# Minibinder mutations against a dinitrogenase iron-molybdenum cofactor biosynthesis protein

The target was a dinitrogenase iron-molybdenum cofactor biosynthesis protein, or possibly one domain of it.

Target sequence: MGKRIVVPVLEDKGLDSKLSAHFGRSPYFAVVDIDESGEVIDVKVEPNRGEHFGGGRKARDIVLAYKPDSVIVLNIGPGAIAGLREAGVKVFRAKASSLRETVLSYWRGELEELDEACENPRHEGMHKL

Starting binder: MSPNEEFAERLARKLAKRGKKYSLEDLIRRLRNAYEYNVVTLRGDTPEARRGFREFKRNVRRYILRSRRLRRLLR

Predicted structure:
């Protein structure tokens, strides 16, 4: 079974795209389909129409419409994490600024999975970021 | 059929299962992205892999236009 991941990006340069630092206000989302052997089937970059209206909730709804297995971000708010996870979407923290390296690290299992507690300072002692 | 042309055919079969059509330029971009990642990034960034990618980039439009399977993905 293949995987679909969504990554907020700053530009439409395919795998050369740089990651956006923010989920909700990202200008684009990269949608990457990966097969069971880790090979890329497809990469598309779509504008974040939710950015025009300034809403993280709209960005979440747009991303969920792609039906991803996972979302990979540099930064994301706990409300967005909760919404994605409630829909069955895993959230991972990116470690690189390059989409190419992010896809590779995801496939290799090198990325930290996030939950709501990871972004809550009162729980920081229980979750190391 | 060259290995690069065979790659394009193999990817076309996977893309066809998605039931979508693409403009010529969009399909070129998608095939290039998949080739670079699968051949160069995933399997190792060697001079030979980079040479293969340069050849793929030069010829991918031709692969699309000469292939019935790839043409069926066009809008």
């Amino acid at each position: 079974m293949g995987k679909r991941i969504v990554v907020p990006v700053l530009e439409d340069k395919g795998l050369d795209s740089k990651l956006s630092a923010h989920f909700g206000r990202s200008p684009y989302f990269a949608v990457v389909d990966i097969d069971e052997s880790g090979e890329v089937i497809d990469v598309k970059v779509e504008p974040n129409r939710g950015e025009h209206f300034g809403g993280g909730r709209k960005a979440r709804d747009i991303v969920l419409a792609y039906k991803p297995d996972s979302v990979i971000v540099l930064n994301i708010g706990p409300g967005a994490i909760a919404g994605l996870r409630e829909a069955g979407v895993k959230v991972f923290r990116a470690k690189a600024s390059s989409l190419r390296e992010t896809v590779l690290s995801y496939w290799r299992g090198e990325l930290e999975e996030l939950d709501e507690a990871c972004e809550n300072p009162r729980h920081e002692g229980m979750h190391k970021l | 059929m060259s290995p690069n042309e065979e790659f394009a055919e193999r990817l076309a079969r996977k893309l066809a299962k998605r039931g979508k059509k693409y403009s010529l330029e969009d399909l070129i971009r998608r095939l290039r992205n998949a080739y670079e990642y699968n051949v160069v990034t995933l399997r190792g960034d060697t001079p030979e892999a980079r040479r293969g990618f340069r050849e793929f980039k030069r010829n991918v439009r031709r692969y699309i236009l000469r292939s019935r399977r790839l043409r069926r993905l066009l809008r």

All structures and outcomes here were computed, not measured.

## 1. Leu15His

Binder Leu15, in helix 1, rested against target Asp42. Introducing Leu15His raised the predicted affinity, and this design became the template. Histidine kept that contact and hydrogen-bonded to the backbone of target Ile41, probably suiting this polar stretch of strand better than leucine.

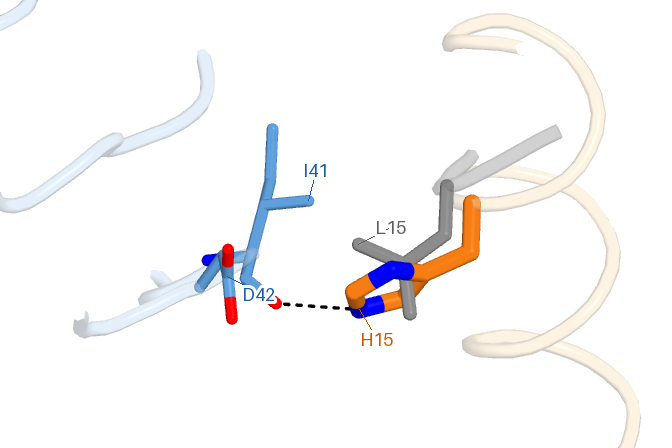
Leu15His beside target Ile41 and Asp42, with the old side chain gray, the new one orange and target residues blue. Here and below, any dashes link polar atoms that lie close in one sampled model; the text goes by what most predictions agree on, which may be fewer bonds.

## 2. Leu11Gln

Binder Leu11, also in helix 1, packed against target Ile41. With Leu11Gln, the design was predicted to bind less well than the template and was dropped. Glutamine only grazed target Val40 and Ile41, suggesting that a useful hydrophobic contact had been lost.

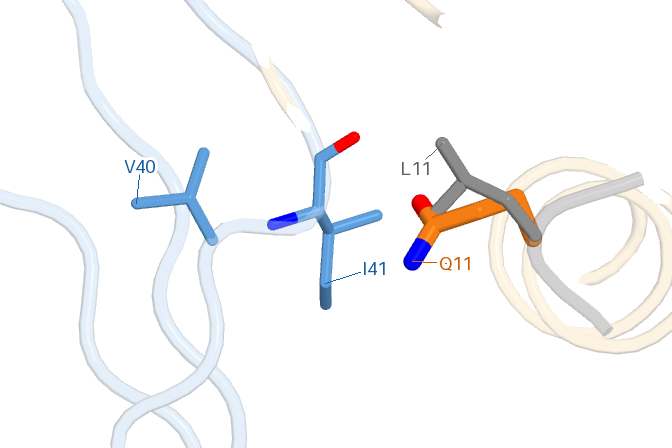
Leu11Gln with target Val40 and Ile41.

## 3. Lys20Glu

Lys20, in a binder loop, sat near the similarly charged target Lys44. Lys20Glu came out ahead in the prediction and joined the template. Glutamate formed a salt bridge with Lys44, and binder Arg30 gained packing against target Asp42. Replacing repulsion with attraction apparently outweighed placing the new negative charge near Asp42.

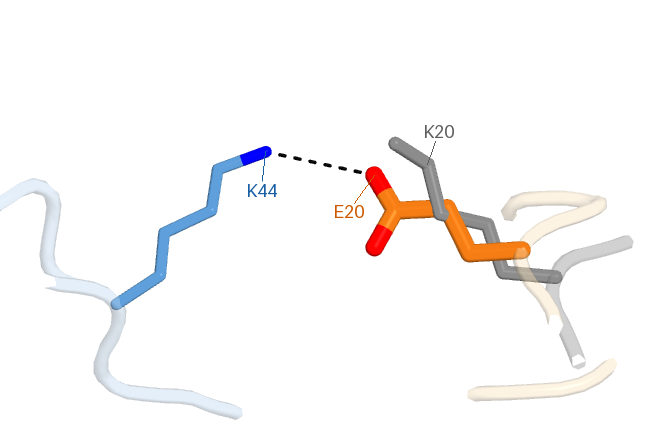
Lys20Glu with target Lys44.

## 4. Arg30Leu

Binder Arg30, in helix 2, lay against target Asp42 and formed a salt bridge with it. Here Arg30Leu sharply lowered predicted binding and was discarded. Leucine hardly reached target Asp42 and Val43, so the position probably needed arginine's length and charge.

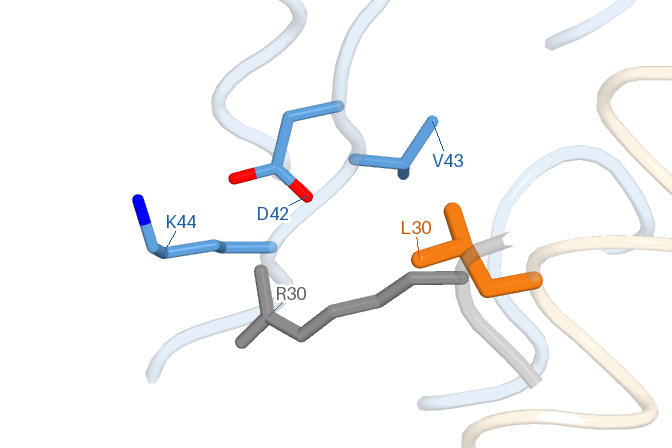
Arg30Leu with target Asp42, Val43 and Lys44.

## 5. Leu11Ile

This round returned to binder Leu11, which packed against target Ile41. Introducing Leu11Ile reduced the modelled affinity, so leucine stayed. Isoleucine only brushed target Val40 and Ile41, although binder Arg10 gained a salt bridge with target Glu39. Since both polar and hydrophobic replacements fell short, leucine's shape probably mattered.

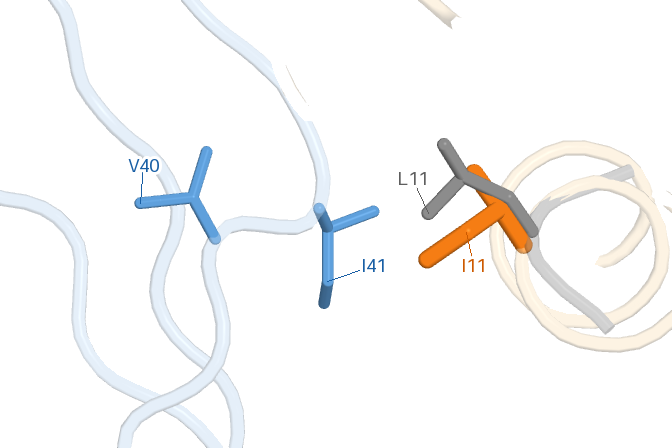
Leu11Ile with target Val40 and Ile41.

## 6. Arg43Leu

Binder Arg43, in helix 2, formed a salt bridge with Glu39 in a target loop. Arg43Leu gave a much poorer predicted binder than the template and was not kept. Leucine made no lasting contact with the target. Binder Arg10 paired with Glu39 instead, but apparently could not compensate.

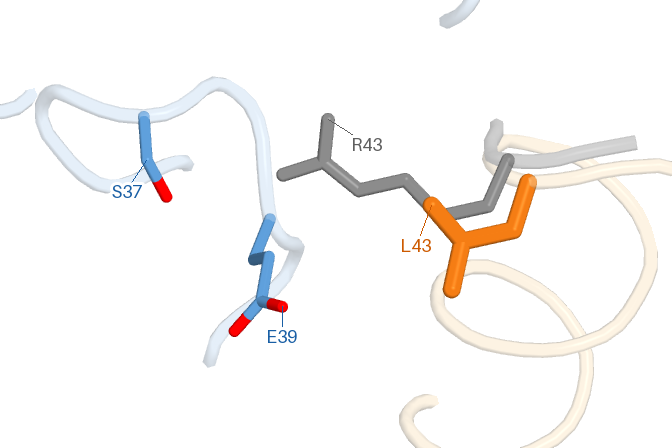
Arg43Leu with target Ser37 and Glu39.

## 7. Leu42Phe

Binder Leu42, in helix 2, rested on target Glu39. Against the template, Leu42Phe was computed to be far worse, and it was dropped. Phenylalanine touched target Gly38, Glu39, Leu104 and Trp107. These broader contacts did not explain the loss, though the rigid ring may have fitted awkwardly between the target's loop and helix.

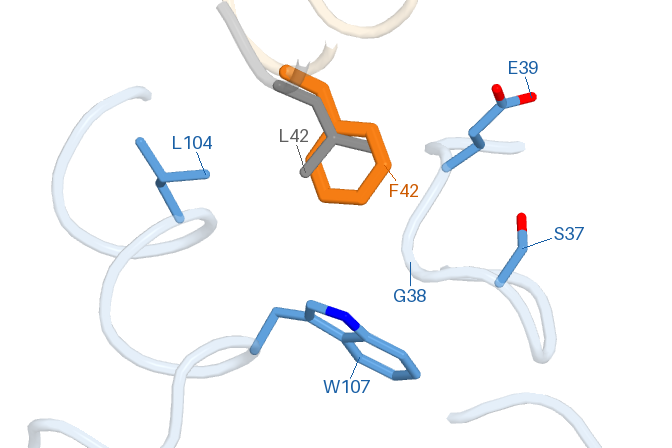
Leu42Phe with target Gly38, Glu39, Leu104 and Trp107.

## 8. Leu42Arg

Binder Leu42, still against target Glu39, was next changed to arginine. Here the mutation weakened predicted binding, and leucine remained. Arginine lay against target Gly38 and hydrogen-bonded to the backbones of target Ser37 and Gly38, while binder Arg10 paired with Glu39. As with phenylalanine, new contacts brought no benefit, suggesting that larger side chains fitted this spot less well.

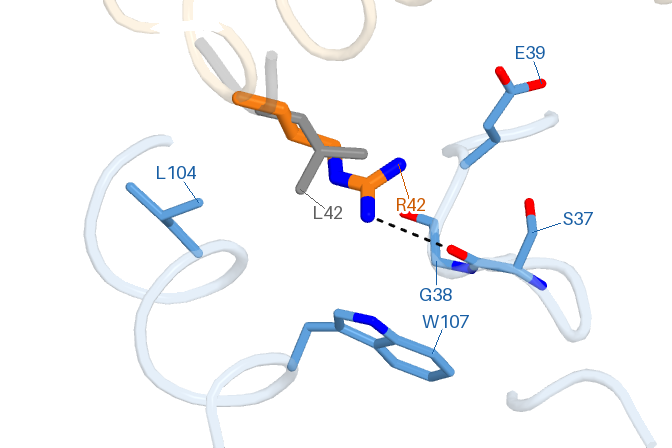
Leu42Arg with target Ser37, Gly38 and Glu39.

## 9. Arg18Gln

Binder Arg18, in helix 1, formed salt bridges with target Asp33 and Asp42 and leaned on the latter, while lying near the positive target residues Arg4 and Lys44. Introducing Arg18Gln greatly lowered the predicted affinity, leaving the template unchanged. Glutamine only hydrogen-bonded to Asp33, and binder Arg30 lost its packing on Asp42. Attraction to the aspartates had probably outweighed the nearby repulsion.

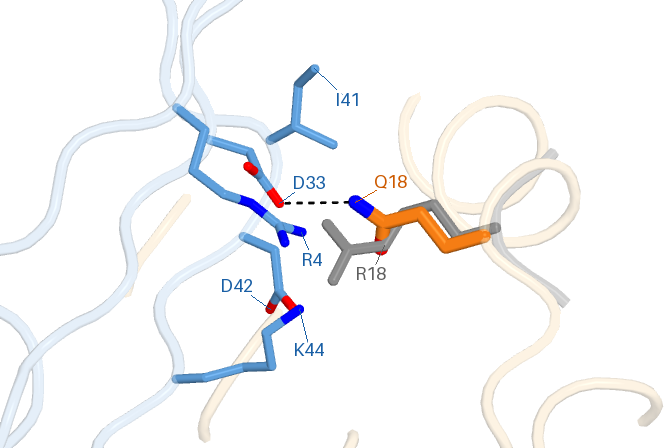
Arg18Gln with target Arg4, Asp33, Asp42 and Lys44.

## 10. Thr41Ser

Binder Thr41, in helix 2, packed against Arg100 on a target helix. With Thr41Ser, the design was expected to bind far less well than the template and was set aside. Serine still touched Arg100, binder Tyr37 now did too, and binder Arg10 paired with target Glu39. The contacts gave no clear explanation, but threonine's methyl group may have tightened the fit.

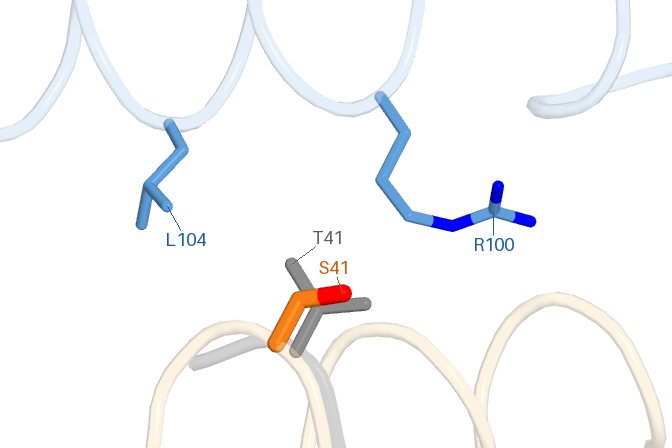
Thr41Ser with target Arg100 and Leu104.

## 11. His15Arg

Binder His15 hydrogen-bonded to the backbone of target Ile41 and rested on target Asp42. His15Arg fell far behind the template in the prediction, so histidine stayed. Arginine kept the backbone bond and traded the packing for a salt bridge with Asp42, while binder Tyr37 gained contact with target Arg100. Binder Arg18 and Arg30 already paired with Asp42, so another arginine may have crowded the site with positive charge.

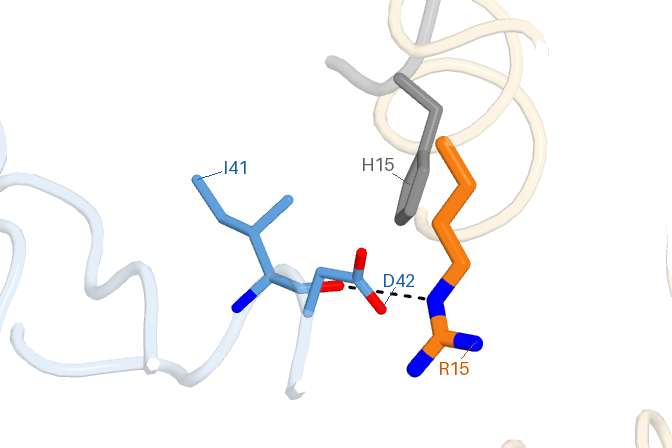
His15Arg with target Ile41 and Asp42.

## 12. Arg43Met

Binder Arg43, the salt-bridge partner of target Glu39, was next replaced with methionine. Here predicted binding dropped steeply, and the mutation was discarded. Like leucine, methionine found no stable target contact, and binder Arg10 again paired with Glu39. Both results suggested that this template depended on the charge at position 43.

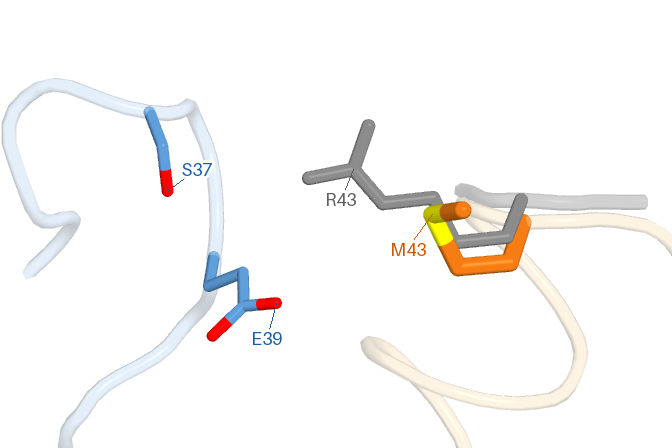
Arg43Met with target Ser37 and Glu39.

## 13. Tyr37Phe

Binder Tyr37, in helix 2, packed into a hydrophobic patch formed by target Leu15, Val40, Val103 and Leu104. Introducing Tyr37Phe raised the computed affinity, giving a new template. Phenylalanine kept the same partners, probably without the cost of burying a hydroxyl among nonpolar side chains.

Other contacts shifted and may have contributed. Binder Arg10 paired with target Glu39, and binder Arg30 came against target Lys44 despite their like charges. Binder Glu20 lost its salt bridge to Lys44, while binder Glu36 and Asn38 stopped packing on target Arg100 and Glu39, respectively.

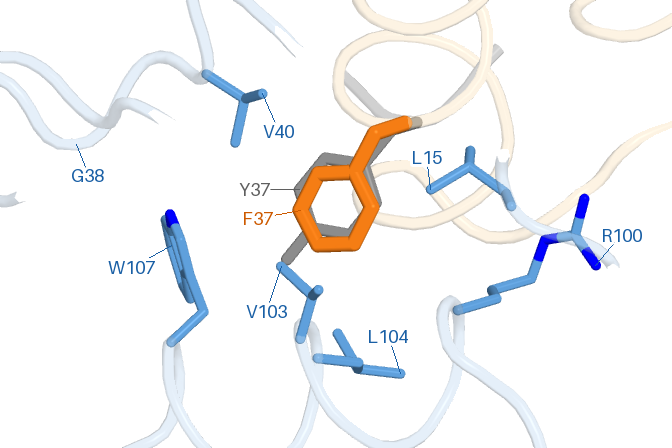
Tyr37Phe with target Leu15, Val40, Val103 and Leu104.

## 14. Asn38Pro

Binder Asn38, in helix 2, lay against target Val40 and hydrogen-bonded to its backbone. Asn38Pro gave a far poorer predicted binder than the template and was dropped. The complex could not be modelled with confidence, so its contacts were uncertain. Proline cannot donate that hydrogen bond and may also have distorted the helix.

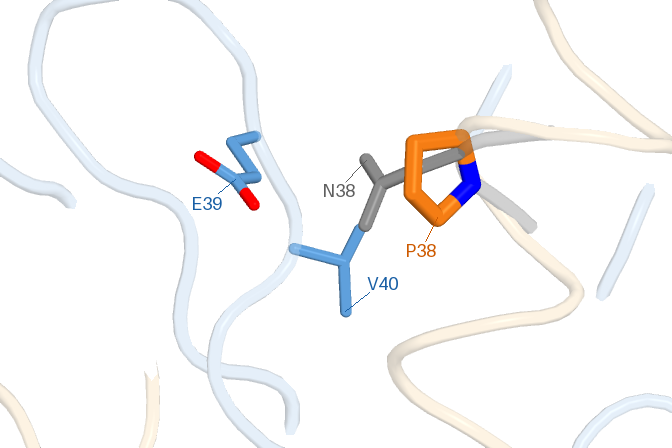
Asn38Pro with target Glu39 and Val40.

## 15. Asn33Met

Binder Asn33, in helix 2, touched target Val43 and hydrogen-bonded to its backbone. Asn33Met was predicted to be roughly level with the template and was not carried forward. Methionine packed against target Gly14 and Val43, perhaps offsetting the lost bond. Like-charge pairings also shifted, as binder Arg50 approached target Arg100 and binder Glu36 moved away from target Asp16.

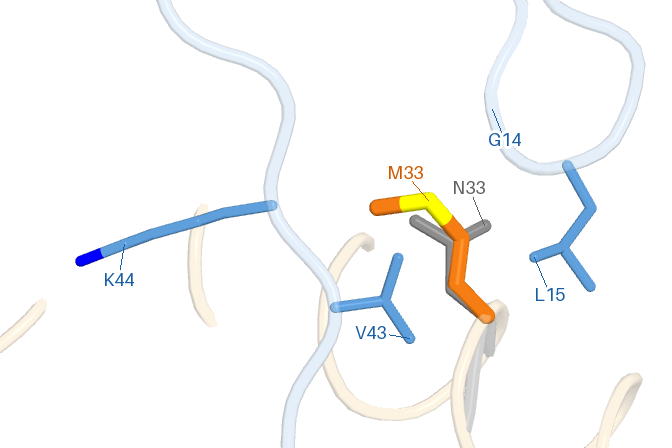
Asn33Met with target Gly14 and Val43.

## 16. Glu36Gln

Binder Glu36, in helix 2, rested on target Leu15 and formed a salt bridge with target Arg100, close to the negative target Asp16. Here Glu36Gln lowered predicted binding, so glutamate stayed. Glutamine kept only the Leu15 contact, suggesting that the salt bridge was worth more than relief from Asp16.

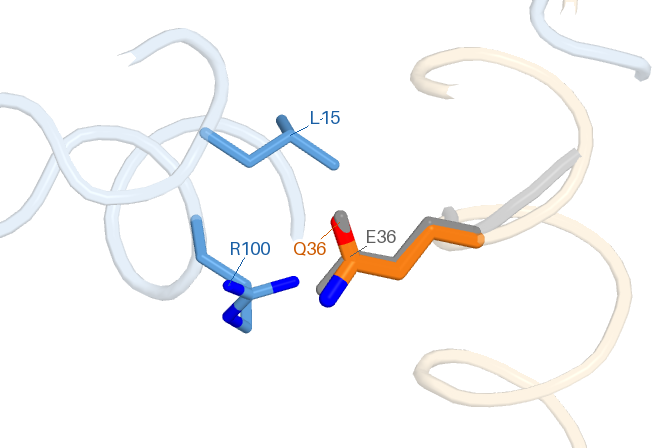
Glu36Gln with target Leu15 and Arg100.

## The resulting design

The best design, from round 13, carried Leu15His, Lys20Glu and Tyr37Phe. It was predicted to bind far better than the starting binder, with a confidently modelled interface.

Final binder: MSPNEEFAERLARKHAKRGEKYSLEDLIRRLRNAYEFNVVTLRGDTPEARRGFREFKRNVRRYILRSRRLRRLLR

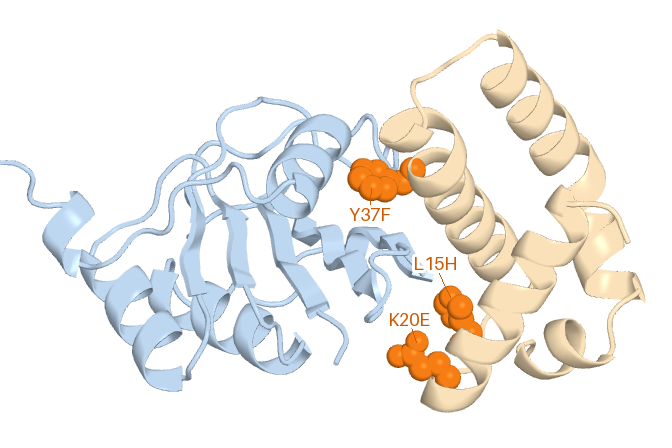
The final complex, with the target pale blue, the binder pale orange and side chains that differ from the start shown as orange spheres.

## What the target wants from a binder

The predictions favored close nonpolar packing, with binder Phe37 on the target's Leu15, Val40, Val103 and Leu104 patch and binder Leu11 on target Ile41. Binder Thr41 and Leu42 were preferred beside the target helix, ending up against its Arg100 and Trp107, respectively.

They also favored complementary charges: binder Arg18 for target Asp33 and Asp42, binder Arg30 for Asp42, and binder Glu36 for target Arg100. Binder Glu20 and Arg43 were preferred when tested, although their salt bridges were absent from the final model. Hydrogen-bond donors suited the target backbone, with binder His15 reaching Ile41 and binder Asn38 reaching Val40, while binder position 33 tolerated either asparagine or methionine.

The predictions argued against neutralizing the charges at binder positions 18, 30, 36 and 43, reshaping Leu11, shrinking Thr41 or enlarging Leu42, and against arginine at position 15 or proline at 38.